Successive mutations of a nanobody against the pyridoxal phosphate homeostasis protein

The target is the pyridoxal phosphate homeostasis protein from Eumetazoa, a protein that binds the active form of vitamin B6; the chain used here may be only one domain of it. The binder is a nanobody, a single antibody domain. Everything said here about structure or binding is computed, and none of it has been measured. Each candidate carries one or more mutations made on the best design so far, called the template, and replaces it only if it is predicted to bind better. Residues are numbered sequentially along each chain shown, not by an antibody scheme.

Target sequence: MWKAGSMSAELGIGFALRAVNERVQQAVARRPRELPAIQPRLVAVSKTKPADMVIEAYNHGQRIFGENYVRVLFQTALILSSCPEIKWHFIGHLQKQNVNKLMAVPNLFMLETVDSMKLADKVNSSWQKKGSPERLKVMVQVNTSGEESKHGLLPSETVAMVEHVKAKCPSLEFVGLMTIGSFGHDLSQGPNPDFQVLVSLREELCQKLHIPVDQVELSMGMSVDFQHAIEVGSTNVRIGSTIFGERDYSKKAALDKPTAELKAPVEMAQAH

Starting nanobody: EVQLVESGGGLVQAGGSLRLSCVASGITIDDNVMAWYRQPPGNERDWVATIWDDLSGSADSVKGRFTVSRDNAKNTLYLQMNSLEPEDTATYYCWDGDSLIWGQGTLVTVSS

The starting design sits across helical and loop segments of the target. In CDR1, binder Val33 packs against target Phe74, Lys101 and Ala104, while the backbone of Asp31 hydrogen-bonds to Lys101. In CDR2, Thr50 packs on Phe74 and Leu78, Trp52 lies against Arg71, Phe74 and Lys101, and Leu55 touches Arg71 and Gln75. Binder Asp53 and Asp54 both form salt bridges with target Arg71, and the backbone of Ser58 hydrogen-bonds to Ser81. In CDR3, Trp95 packs on Ala104 and Lys130, Asp98 pairs with Lys101, and Leu100 rests on Asn100, Ser126 and Lys129. Framework residues Trp47 and Asp60 add contacts at the edge. The surface is thus mixed: nonpolar patches lie beside several basic side chains.

1. The first candidate carries L100M, in CDR3. The mutation likely makes the binder a tighter one than the starting design, and it becomes the template. Leu100 packs on target Asn100, Ser126 and Lys129; Met100 keeps all three and also reaches Lys130. The longer, flexible methionine side chain probably covers more of this surface while staying nonpolar.

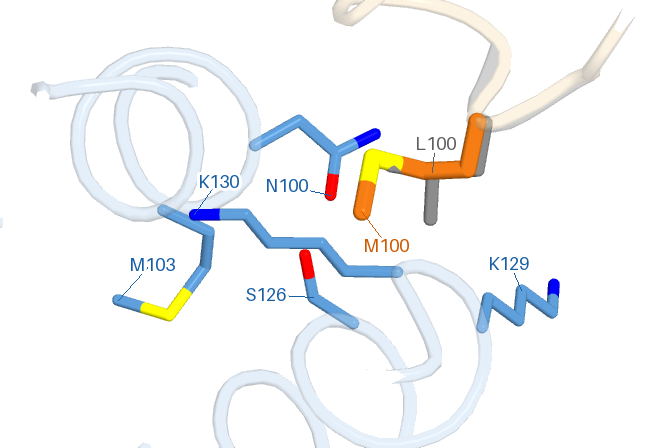
Close-up of L100M, with target residues Asn100, Met103, Ser126, Lys129 and Lys130. Here and below, any dashes link polar atoms that lie close in one sampled model; a bond that most other predictions lack is treated as absent in the text.

2. The next candidate combines I29V/D30E in CDR1 with D53E in CDR2. If tested, it should come out ahead of the template, and all three mutations are carried forward. Residues 29 and 30 have no steady target contact before or after. Glu53 keeps the salt bridge that Asp53 makes with target Arg71, as expected when the acidic charge is retained. Elsewhere, Asp54 loses its own salt bridge with Arg71, Leu55 no longer packs there, and the Asp31 backbone bond to Lys101 disappears. The contacts therefore do not explain the predicted gain, and it cannot be assigned to any one of the three.

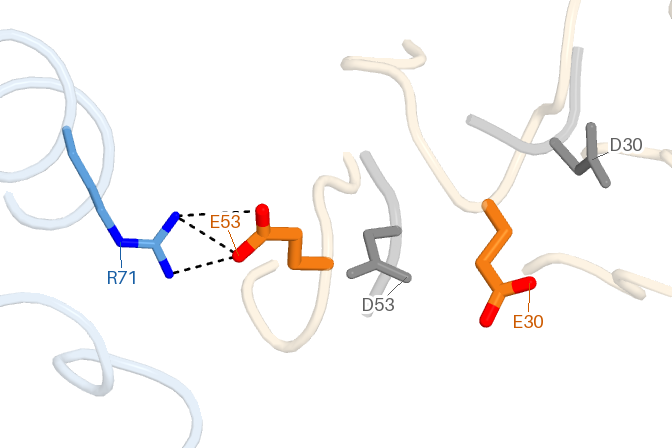
Close-up of D53E and D30E, with target residue Arg71.

3. This candidate carries S99N, in CDR3. Following the mutation, the binder is predicted to bind the target more tightly, and Asn99 enters the template. Ser99 only grazes target Asn100, and Asn99 does no more than that. Asparagine is larger and still polar, but the listed contacts do not show where the advantage comes from.

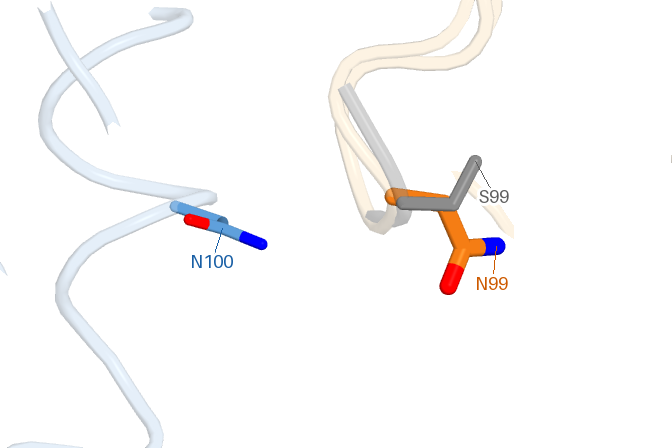
Close-up of S99N, with target residue Asn100.

4. The candidate here is S58R, at the end of CDR2. With this mutation the binder is expected to hold on to the target about as tightly as the template does, so the template stays as it is. Position 58 meets target Ser81 through a backbone hydrogen bond, which is present with either residue. Because that bond does not involve the side chain, exchanging serine for arginine probably costs little; the long, charged side chain adds no listed contact of its own.

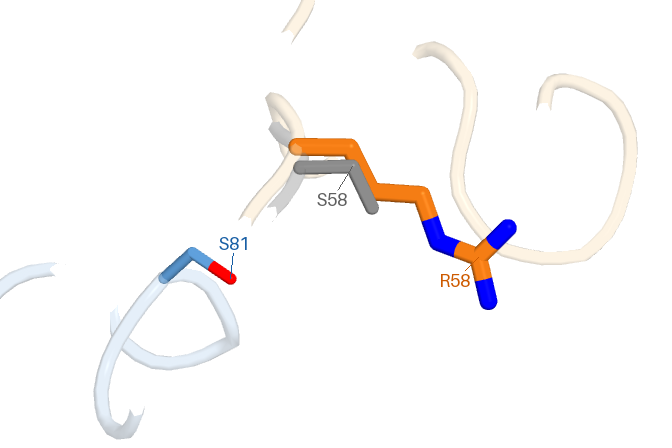
Close-up of S58R, with target residue Ser81.

5. Position 100 is revisited with M100F. If the binder takes on this mutation, its engagement with the target will likely be severely impaired, and Met100 is retained. In the template, Met100 packs on target Asn100, Met103, Lys129 and Lys130. Phe100 keeps the last three and adds Ala104, but gives up Asn100. Asp54 and Leu55 regain Arg71 and Asp60 bonds to Ser81, while Glu44 loses Pro133, Trp47 loses Pro106 and Asp60 loses Pro84. The stiff aromatic ring probably fits this site less well than flexible methionine.

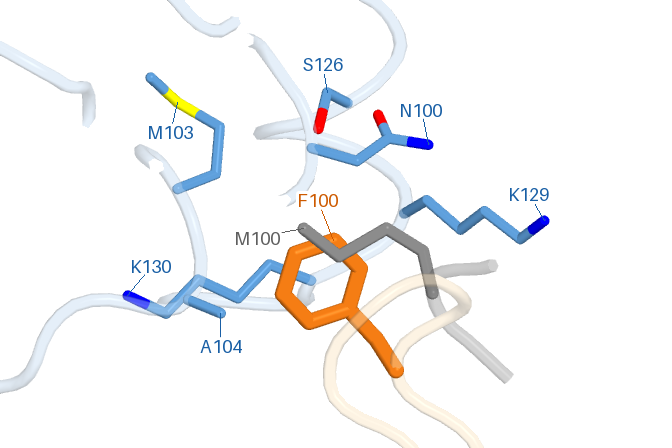
Close-up of M100F, with target residues Asn100, Met103, Ala104, Ser126, Lys129 and Lys130.

6. This candidate joins T50E/S56Y in CDR2 with D98H in CDR3. Together they likely make a much looser binder than the template, which is kept. Thr50 packs on target Phe74 and Leu78, Ser56 grazes Leu78, and Asp98 gives a backbone hydrogen bond to Asn100 and a salt bridge to Lys101. The contacts of the three replacements are not predicted reliably enough to describe. Placing a charge beside nonpolar Phe74 and Leu78, or removing the acid facing Lys101, could each be harmful, but this combination cannot separate them.

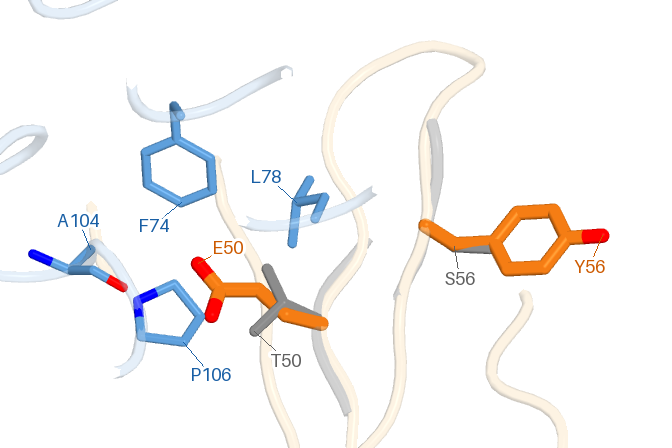
Close-up of S56Y and T50E, laid onto the earlier design's pose, with target residues Phe74, Leu78, Ala104 and Pro106.

7. The candidate is G57N, in CDR2. If tested, it should come out far behind the template, which is unchanged. Gly57 only grazes target Leu78 and Ser81. Asn57 makes more contacts: it hydrogen-bonds to the backbone of Leu78 and Ile79 and to Ser81, and packs on Leu78. In exchange, Trp52 loses Lys101, Ser58 loses its backbone bond to Ser81, and Trp102 loses its bond to the backbone of Lys130. The added side chain probably takes up room that the neighboring contacts need.

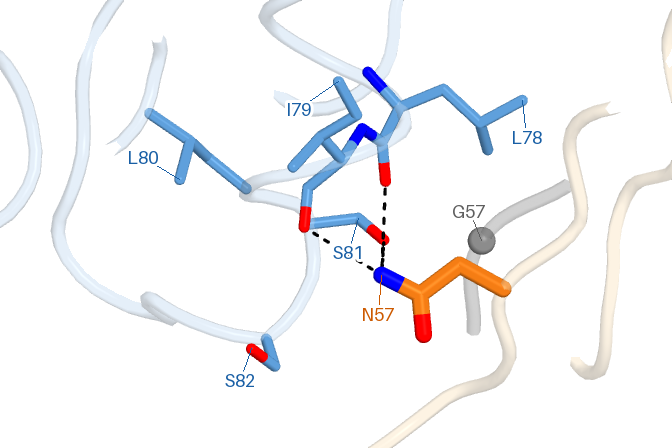
Close-up of G57N, with target residues Leu78, Ile79, Leu80, Ser81 and Ser82.

8. M100L puts the starting design's leucine back into the current template. Following this mutation, the binder is predicted to bind the target far less tightly, and Met100 stays. Leu100 retains contact with target Asn100 and Lys129 and gains Ser126, but loses Met103 and Lys130. Trp47 gains Leu78 and Asp54 regains Arg71, whereas Thr50 loses Phe74, Asp60 loses Pro84 and Trp102 loses its bond to the backbone of Lys129. Leucine is nonpolar too, so its shorter reach is the likelier weakness.

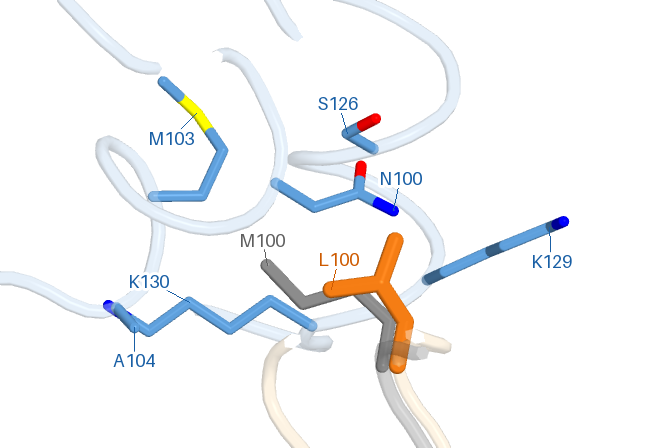
Close-up of M100L, with target residues Asn100, Met103, Ala104, Ser126, Lys129 and Lys130.

9. Position 57 is tried again, with G57L. After this mutation the binder is expected to hold on to the target much more loosely than the template does, so Gly57 is kept. The glycine makes only marginal contact with target Leu78 and Ser81, and no reliable contacts can be given for Leu57. A bulky side chain is probably hard to accommodate here, in line with the result for asparagine.

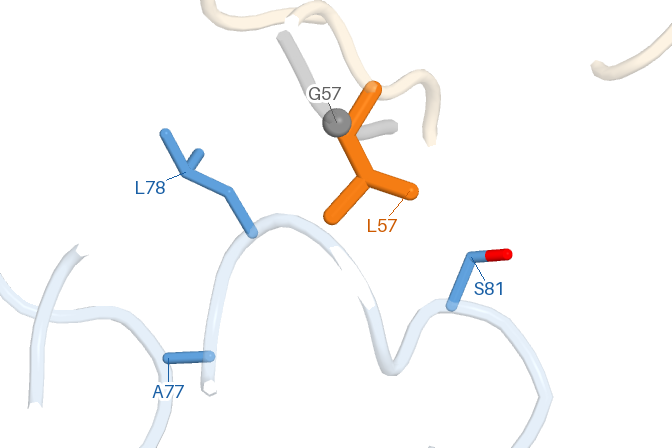
Close-up of G57L, with target residues Ala77, Leu78 and Ser81.

10. The candidate carries T50V alone. If the binder takes on this mutation, its engagement with the target will likely be strongly impaired, and Thr50 remains. Val50 packs on the same target residues, Phe74 and Leu78. Trp47 gains Leu78, and Asp54 and Leu55 regain Arg71, but Asp60 loses Pro84 and Trp102 loses both its packing on Lys130 and its bond to that residue's backbone. Valine is close to threonine in size but lacks the hydroxyl, so some polarity may be needed here, although no listed contact shows what it does.

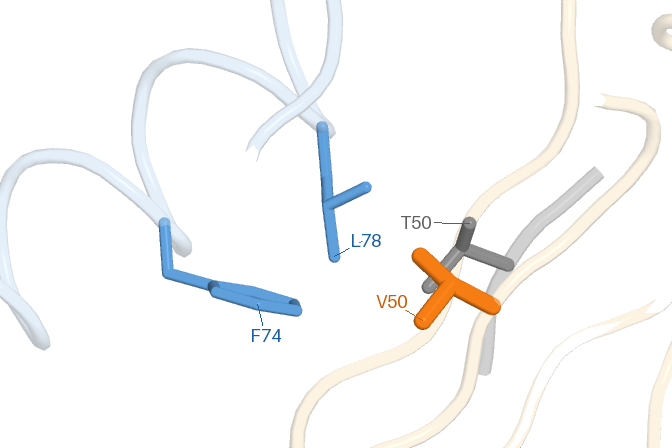
Close-up of T50V, with target residues Phe74 and Leu78.

11. In CDR3, the candidate carries G97L. The mutation likely makes the binder much looser than the template, which is retained. Gly97 sits at the margin of the contact, just touching target Asn100 and Ala104. The placement of Leu97 is too uncertain for its contacts to be read. The simplest inference is that this close-set position has little space for a large side chain.

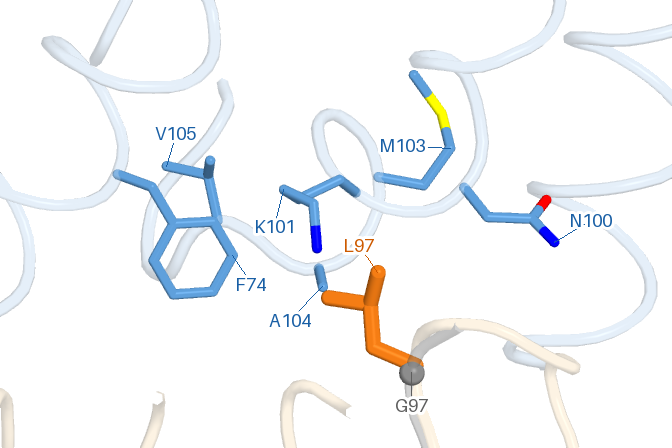
Close-up of G97L, laid onto the earlier design's pose, with target residues Phe74, Asn100, Lys101, Met103, Ala104 and Val105.

12. This candidate combines V29I/M34L in CDR1 with N99S in CDR3, returning positions 29 and 99 to their starting residues. If tested, it should come out behind the template, which stands. Residues 29 and 34 have no steady target contact in either form, and Ser99 lacks even the slight touch that Asn99 has on target Asn100. Trp47 gains Leu78, Asp54 regains Arg71 and Asp60 gains Ser81, while Thr50 loses Phe74. The result agrees with the earlier preference for Asn99, but the three mutations are not separated.

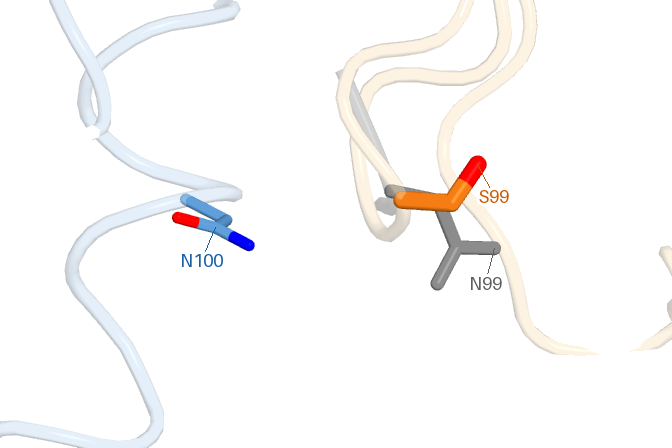
Close-up of N99S, with target residue Asn100.

13. The candidate joins W52Y/G57S in CDR2 with G97T in CDR3. Following these mutations, the binder is predicted to bind the target far less tightly, and none is kept. Trp52 packs on target Arg71, Phe74 and Lys101; Tyr52 exchanges Lys101 for Gln75. Ser57 packs on Leu78, and Thr97 is as marginal as the glycine. The whole pose shifts: Glu53 bonds to Gln75 and Leu55 reaches Ile79, but Glu44 loses Pro133, Trp47 loses Pro106 and Ser58 loses its backbone bond to Ser81. Tyrosine's smaller ring may cover less surface, though its share of the loss is unknown.

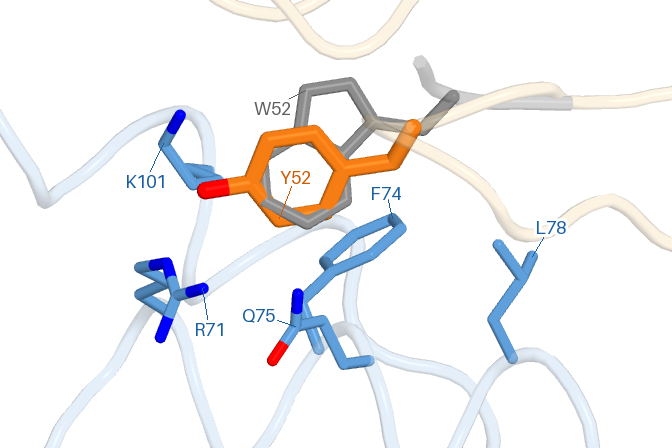
Close-up of W52Y, with target residues Arg71, Phe74, Gln75, Leu78 and Lys101.

14. D98A tests the CDR3 acid by itself. After this mutation the binder is expected to hold on to the target much more loosely than the template does, so Asp98 stays. Ala98 keeps the backbone hydrogen bond to target Asn100 but cannot form the salt bridge with Lys101. Trp95 also loses Lys130, while Trp47 gains Leu78. Loss of the negative charge opposite Lys101 is the most likely reason.

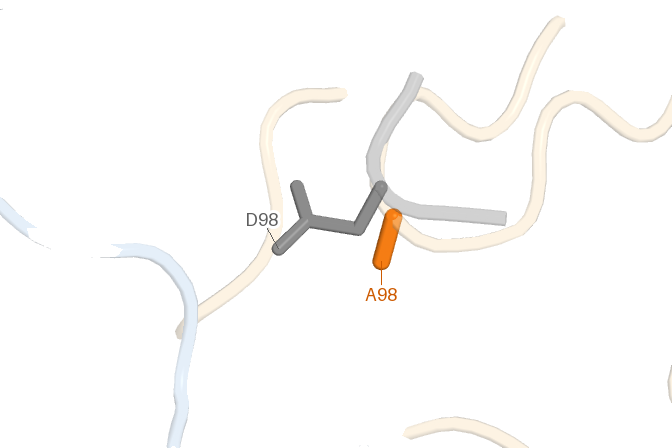
Close-up of D98A, with the old binder laid onto the new pose.

15. Position 100 next receives a polar residue, in M100N. If the binder takes on this mutation, its engagement with the target will likely be severely impaired, and Met100 is kept. Asn100 of the binder hydrogen-bonds to the backbone of target Ser126 and Lys130 and still packs on Lys129, but the packing on target Asn100, Met103 and Lys130 is gone. Trp47, Asp54 and Asp60 gain contacts with Leu78, Arg71 and Ser81, while Thr50 loses Phe74 and Asp60 loses Pro84. The new polar bonds probably do not repay the lost nonpolar cover.

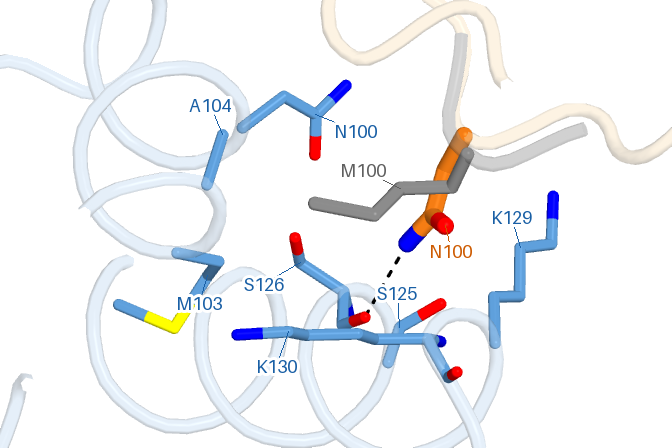
Close-up of M100N, with target residues Asn100, Met103, Ala104, Ser125, Ser126, Lys129 and Lys130.

16. The candidate carries N32D, in CDR1. The mutation likely makes the binder looser than the template, which is unchanged. Neither Asn32 nor Asp32 has a steady target contact, and the only listed difference is that binder Asp98 now also packs on target Lys101. The contacts leave this loss unexplained.

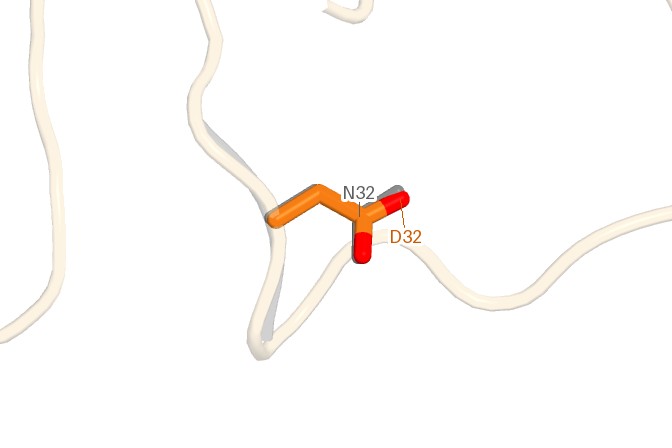
Close-up of N32D, with no target residue near enough to be drawn.

17. The candidate is V33I, also in CDR1. If tested, it should come out level with the template, and Val33 is kept. Val33 packs on target Phe74 and Lys101; Ile33 does the same and adds Ala104. The two side chains are alike in character, and the slightly larger one probably finds room without a meaningful predicted benefit.

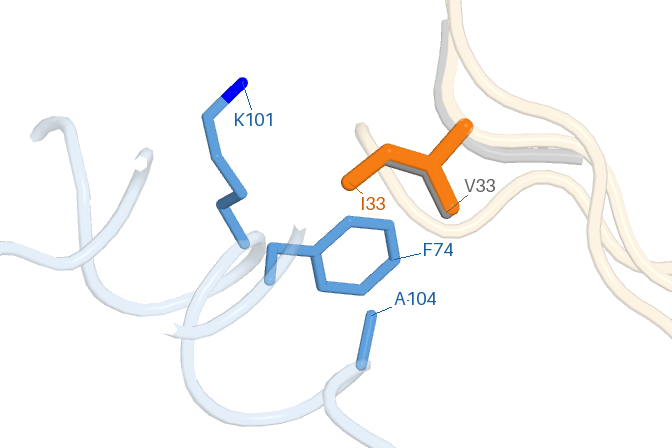
Close-up of V33I, with target residues Phe74, Lys101 and Ala104.

The best design overall is therefore the template that results from S99N. It differs from the starting nanobody by I29V/D30E/D53E/S99N/L100M and is predicted to bind far better.

Final nanobody: EVQLVESGGGLVQAGGSLRLSCVASGITVEDNVMAWYRQPPGNERDWVATIWEDLSGSADSVKGRFTVSRDNAKNTLYLQMNSLEPEDTATYYCWDGDNMIWGQGTLVTVSS

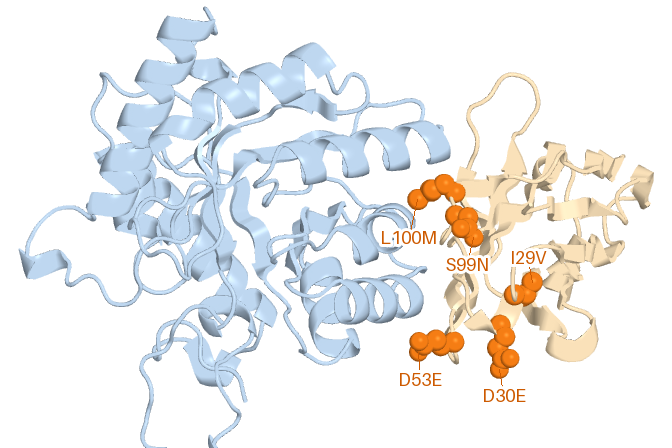
The whole final complex, with the target in pale blue, the binder in pale orange, and the side chains that differ from the start as orange spheres.

What this target wants from a binder, so far as the predictions go, is a nonpolar core flanked by well-placed acids. At position 100 they favor methionine, long and flexible, over leucine, phenylalanine and asparagine, against target Asn100, Met103, Lys129 and Lys130. Position 98 should keep its aspartate to face Lys101: removing that charge alone is costly. An acid at position 53 suits Arg71, and glutamate is acceptable there, though its own benefit is not isolated. A regained Asp54 salt bridge with Arg71 accompanies several weaker candidates, so it is no substitute for the rest of the interface.

Position 50 favors threonine against Phe74 and Leu78; even the similarly sized valine is predicted to do much worse. Tryptophan at 52 offers broad aromatic cover, but its replacement is tried only alongside other mutations. Glycine is the safer choice at 57 and 97, where larger side chains are best avoided, even when they bring new hydrogen bonds. Asparagine is favored at 99 and at 32 for reasons the contacts do not reveal. Positions 33 and 58 are more tolerant: isoleucine serves as well as valine at the first, and arginine as well as serine at the second.